A binder for this DUF1993 domain-containing protein, of bacterial origin, had to cover aromatic and aliphatic side chains while accommodating the charged residues beside them. Burying nonpolar surface generally favors association, whereas taking water away from a charge is costly unless a polar partner replaces it.

Target sequence: MSVSLDDAYVQTCLQILRALAGQLEKAEDHCKTAGVSPETLTEARLAPDMWPFAKQVFEAGHHSARAIEGVRAGLFGPELDPVPSDFPTLREQVAQSIATLEGVAPGELDAIADRDMRFEFKSHRMDFTVADFLLSFSLPNFFFHATTAYDLLRSQGVAIGKRDFLGQARGKA

Starting minibinder, 76 residues: MKKLSEKNKDKLQTIAFRGMMWGPEAVEAEVDDFVKSAGLNKDDEESFDELIAEQSEELKTGSEQVIKRIRKLLKK

Here is the predicted structure of the unmutated complex.
Amino acid sequence: MSVSLDDAYVQTCLQILRALAGQLEKAEDHCKTAGVSPETLTEARLAPDMWPFAKQVFEAGHHSARAIEGVRAGLFGPELDPVPSDFPTLREQVAQSIATLEGVAPGELDAIADRDMRFEFKSHRMDFTVADFLLSFSLPNFFFHATTAYDLLRSQGVAIGKRDFLGQARGKA
Amino acid sequence: MKKLSEKNKDKLQTIAFRGMMWGPEAVEAEVDDFVKSAGLNKDDEESFDELIAEQSEELKTGSEQVIKRIRKLLKK
């Protein structure tokens, strides 16, 4: 039996996004108990040339829920406008991303897996099938940003561990 | 003082984005070609700070890296 795009992409992103929602809650609690302003966490960067925590969280939604919208439309691209950096907005963005992914019908992505689509920014263009975009471009980007968000919180002293990143794996019942 | 055309601004932003995506080393040839094709010279240097300030925060780091290489090339 082959693995569906629902199993490989949608359910994988949902697992990590649900865990990310929990990390946001712990990060917000950390600010309260440690007397740290929320902006100290949400604007923190692992390096001067890397995006801040708030943008990393946004990008996890961009390379999951927004990627679904992109493959439906046949066109995807970066989001380079400024993003809000407050915890309530970040929680809402993650919740909206989860809701979007929960709305994907199980066979929907497999039905369009071979359809052509493109990634564009100005004159930069990459052509993909839907399947290759989701699995070789979007999913790796999703994990890059979700992992960076986790590592940022760890570096700032938030008491989280690998379980807070991984969430609930799909073990056999 | 010469200002970059909108076409050249778009080209610089494209190179900056690609440098952020693949790393600054991956776009060095593109930067070098851009300096030549856009006719950039030392008289343009003052406008580089203004151009960086115009970028969104999300693209600013890539633009700074590209312009850093441009300045290095113009010093030769």

All structures, and all effects of mutation on binding, were computed rather than measured. In the starting model, binder helix 1 lay against target F119, F121, K122 and H124, while helix 4 and the preceding loop met target D49, W51 and L80. Each variant was made from the current lead, initially this starting design.

## Variant 1: F17D/T61W

Binder F17 nestled among target P78, F119, F121 and H124, and binder T61 touched target D49. With F17D/T61W, the binder was predicted to grip the target far worse, and the pair was dropped. No reliable pose emerged. Placing a carboxylate in a largely nonpolar site was a plausible cause, although the bulky tryptophan may have contributed.

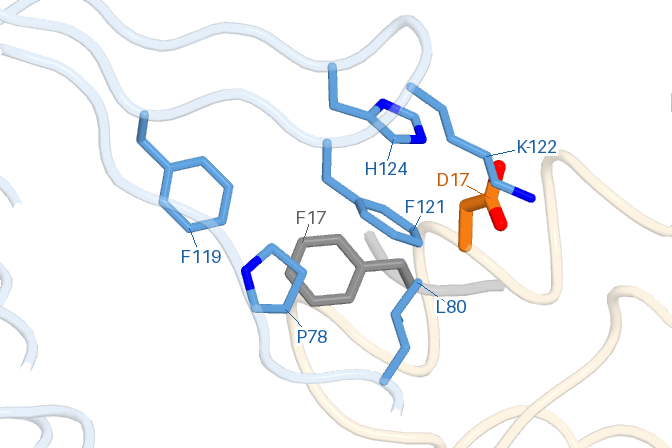
F17D near target P78, F119, F121 and H124, with the old side chain gray, the new one orange and target residues blue. Each close-up shows one of several predicted models, with close polar atoms joined by dashes; the text goes by what most predictions agree on, which may be fewer bonds.

## Variant 2: E58A

Binder E58 lay against target W51, K55 and L80, with a backbone hydrogen bond to W51. The binder bearing E58A was predicted to stick better than the current lead, and replaced it. Alanine gave up only the K55 contact, suggesting that a methyl group suited the space by W51 and L80 better than a long, charged chain.

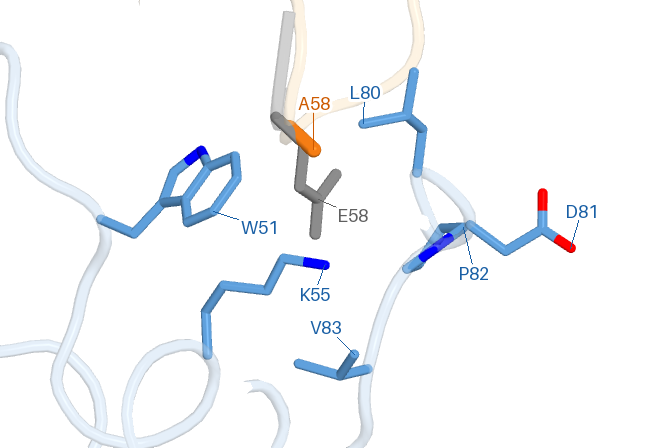
E58A beside target W51, K55 and L80.

## Variant 3: A58L

Binder A58 touched target W51 and L80. For the A58L variant, the computed strength of binding shrank, so alanine stayed. Leucine additionally reached target P78 but lost the backbone hydrogen bond to W51, perhaps because its bulk displaced the main chain.

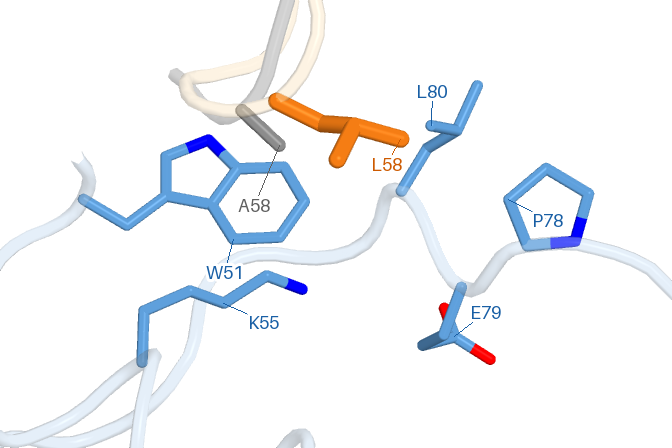
A58L among target W51, K55, P78 and L80.

## Variant 4: Q65S

Binder Q65, in helix 4, only grazed target D49. Carrying Q65S, the binder was expected to attach with about equal firmness, and the lead was unchanged. Serine made no lasting contact, so the glutamine had probably contributed little.

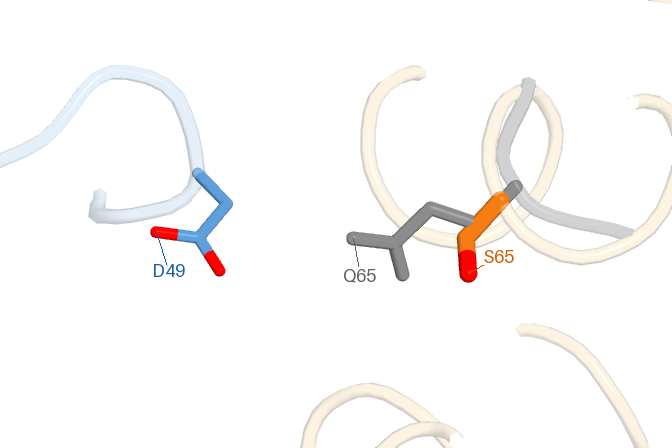
Q65S near target D49.

## Variant 5: S56M

Binder loop residue S56 touched target L80 and hydrogen-bonded to its backbone. Versus the current lead, S56M was predicted to bind worse and was set aside. Methionine contacted target L80 and D81 without that bond, while binder Q13 gained packing against target K122. The new contacts may not have repaid the cost of ordering a long, flexible side chain.

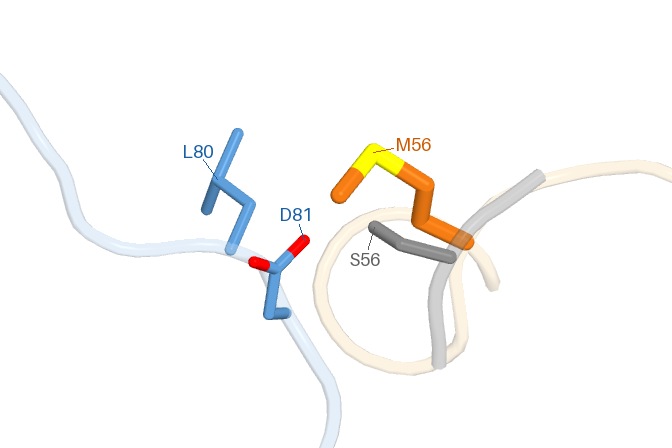
S56M beside target L80 and D81.

## Variant 6: R18T

Binder R18, in helix 1, rested on target H124 and hydrogen-bonded to it. R18T was predicted to strongly disfavor complex formation, so arginine was retained. The variant could not be placed with confidence. A short, branched threonine presumably could not reach the histidine as arginine had.

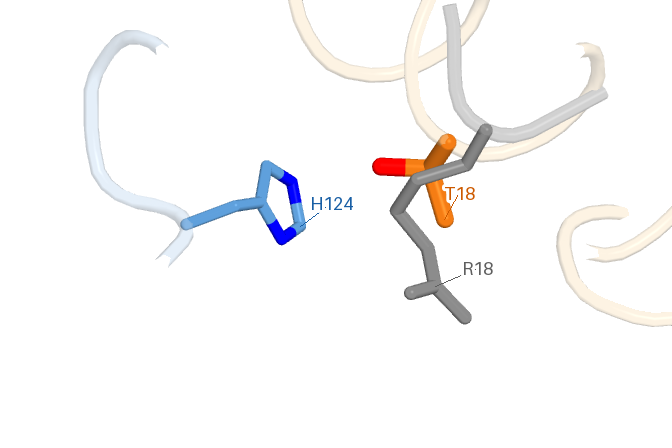
R18T with target H124.

## Variant 7: F17Y

The ring of binder F17 contacted target P78, F119, F121 and H124. With F17Y, the modelled grip was about the same, and phenylalanine remained. Tyrosine kept all these partners, although binder M21 lost touch with target H124. The aromatic ring appeared to be what mattered, with the hydroxyl bringing no net benefit.

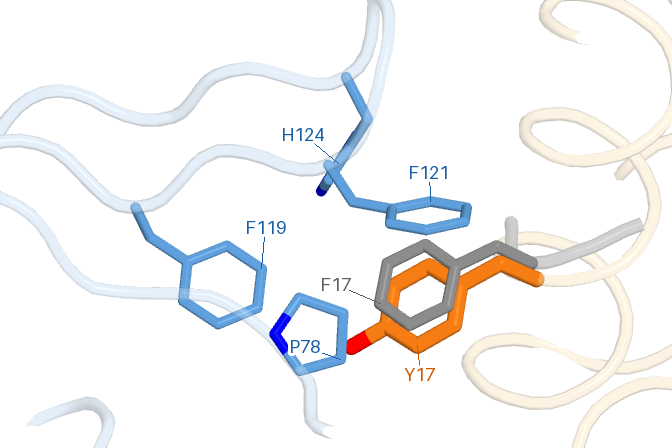
F17Y among target P78, F119, F121 and H124.

## Variant 8: E57D/L59Y

In binder helix 4, E57 formed a salt bridge with target R45, and L59 leaned on target L80. The binder bearing E57D/L59Y was predicted to stick far worse than the current lead and was discarded. Its position on the target was uncertain. The shorter acid may have fallen short of R45, or tyrosine may have crowded L80, but the effects could not be separated.

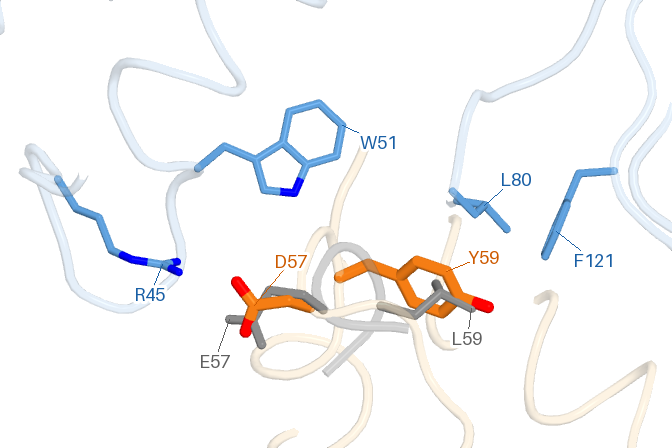
E57D/L59Y with target R45, W51, L80 and F121.

## Variant 9: A58S

Binder A58 sat against target W51 and L80, its backbone bonded to W51. For the A58S variant, the predicted strength of binding persisted, and the lead kept alanine. Serine preserved the packing and the hydrogen bond. Since glutamate and leucine had both fared worse, size seemed more important here than polarity.

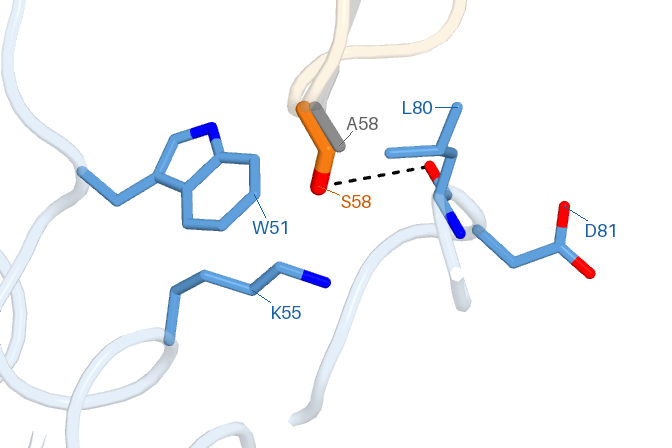
A58S beside target W51, K55, L80 and D81.

## Variant 10: T14K/E57K

Binder T14 touched target H124, while binder E57 paired with target R45. Carrying T14K/E57K, the binder was expected to attach far less firmly, and neither mutation was kept. There was no dependable pose to inspect. Repulsion was a reasonable inference, since the lysines would lie near target K122 and R45, but either mutation could have been responsible.

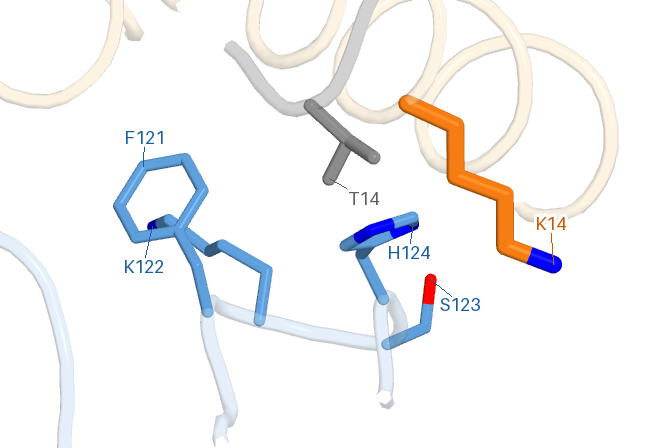
T14K near target F121, K122, S123 and H124.

## Variant 11: L59F

Binder L59 made a nonpolar contact with target L80. Versus the current lead, L59F was computed to bind worse, so leucine stayed. Phenylalanine touched target L80 and F121, but binder A58 lost L80, and binder Q13 shifted its packing from target F121 to K122. The ring apparently gained contact at its neighbors' expense, which may also have happened with tyrosine.

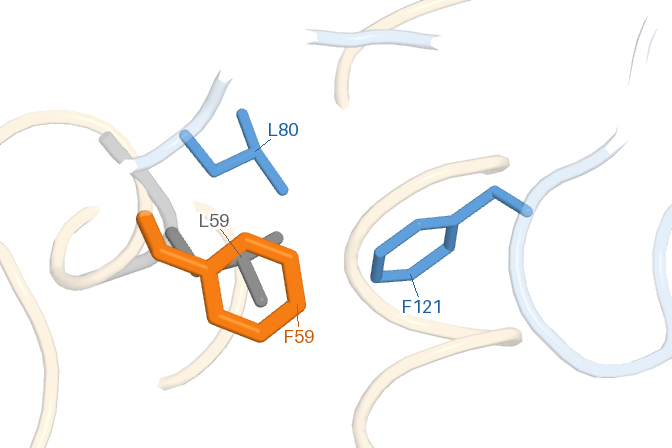
L59F with target L80 and F121.

## Variant 12: K11E/S56P

Binder K11, in helix 1, had no steady partner on the target, while binder S56 touched target L80 and bonded to its backbone. K11E/S56P was predicted to favor complex formation and became the current lead. E11 likewise stayed off the target, P56 met L80 without the hydrogen bond, and binder M21 exchanged target H124 for F137.

That bond was thus dispensable in this setting. Proline may have stiffened the loop as methionine could not, or the charge reversal may have acted at a distance. Neither mutation was tested alone.

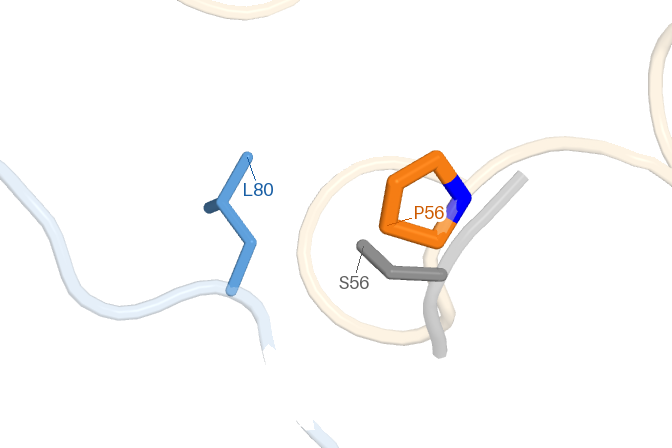
S56P beside target L80.

## Variant 13: E64M

Binder E64, in helix 4, made no persistent contact with the target. With E64M, the binder was predicted to grip better, and the mutation was carried forward. Methionine settled against target P48 and D49. It probably extended the buried surface while removing a negative charge near the aspartate.

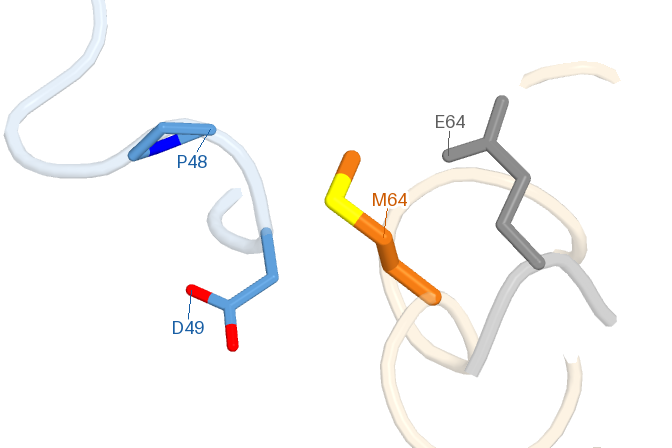
E64M near target P48 and D49, with the old binder superimposed on the new pose.

## Variant 14: G62M

Binder G62, also in helix 4, lightly brushed target D49 and W51. The binder bearing G62M was predicted to stick worse than the current lead, so glycine remained. Methionine found no steady partner. Binder D10 gained packing on target K122, but binder Q13 lost its hydrogen bond to that lysine, and binder W22 and T61 parted from target M126 and M50, respectively. Such scattered changes suggested that the added bulk had shifted the whole binder.

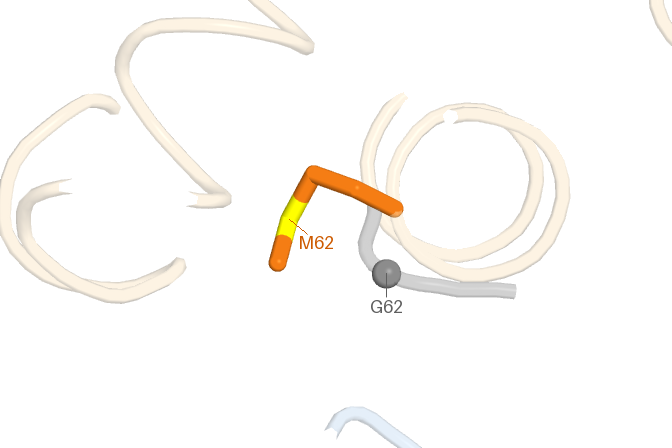
G62M with the old binder superimposed on the new pose and no target residue close enough to draw.

## Variant 15: D10W

Binder D10, in helix 1, formed a salt bridge with target K122. For the D10W variant, the predicted strength of binding grew, making it the current lead. Tryptophan lay against K122 and hydrogen-bonded to target S123, which binder T14 now also touched. An indole can cover the hydrocarbon stem of lysine while donating a hydrogen bond, and this plausibly outweighed an ion pair competing with water.

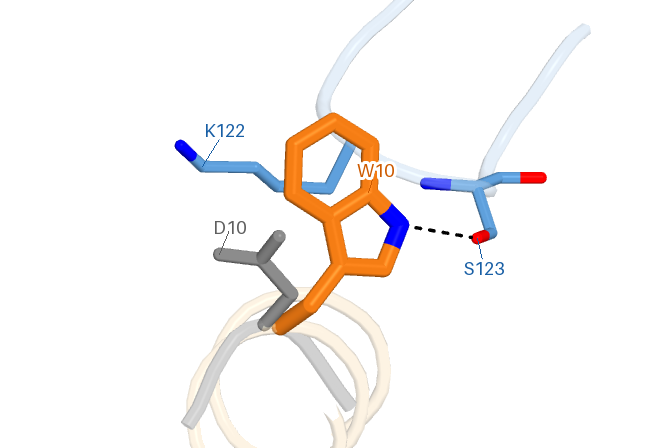
D10W beside target K122 and S123.

## What the predictions favored

The best design carried D10W/K11E/S56P/E58A/E64M. It was predicted to bind far better than the starting design, and its interface was modelled with confidence.

Final sequence: MKKLSEKNKWELQTIAFRGMMWGPEAVEAEVDDFVKSAGLNKDDEESFDELIAEQPEALKTGSMQVIKRIRKLLKK

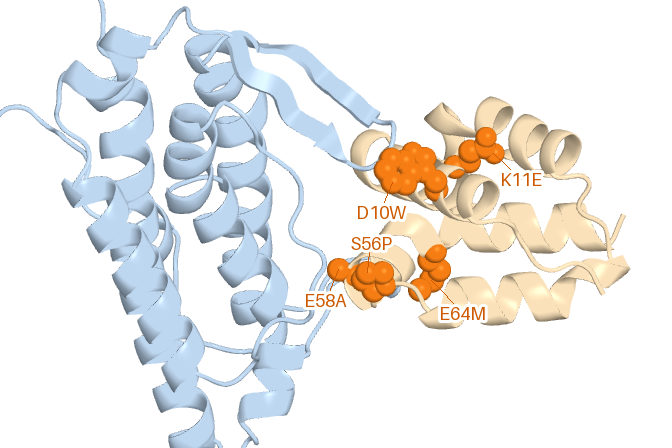
The whole final complex, with the target pale blue, the binder pale orange and side chains that differ from the start as orange spheres.

On binder helix 1, the predictions favored phenylalanine or tyrosine at position 17 against target P78, F119, F121 and H124, arginine at 18 bonding to target H124, and tryptophan at 10 over target K122 and S123. Binder Q13 and T14 added contacts along target K122 to H124. Binder M20, M21 and W22, which were never varied, covered target W51, F137 and M126, respectively.

Around binder helix 4, they favored alanine or serine at 58 beside target W51, leucine at 59 against target L80, glycine over methionine at 62, and methionine at 64 against target P48 and D49. Binder T61 lay along target D49 to W51. Proline at 56 was favored in combination with glutamate at 11, while position 65 accepted glutamine or serine.

The predictions argued against shortening binder R18 or adding bulky side chains at 56, 58, 59 or 62, even when these reached new target residues. Aspartate at 17, tryptophan at 61, lysine at 14, and aspartate or lysine at 57 also appeared best avoided, although each was tested only within a pair.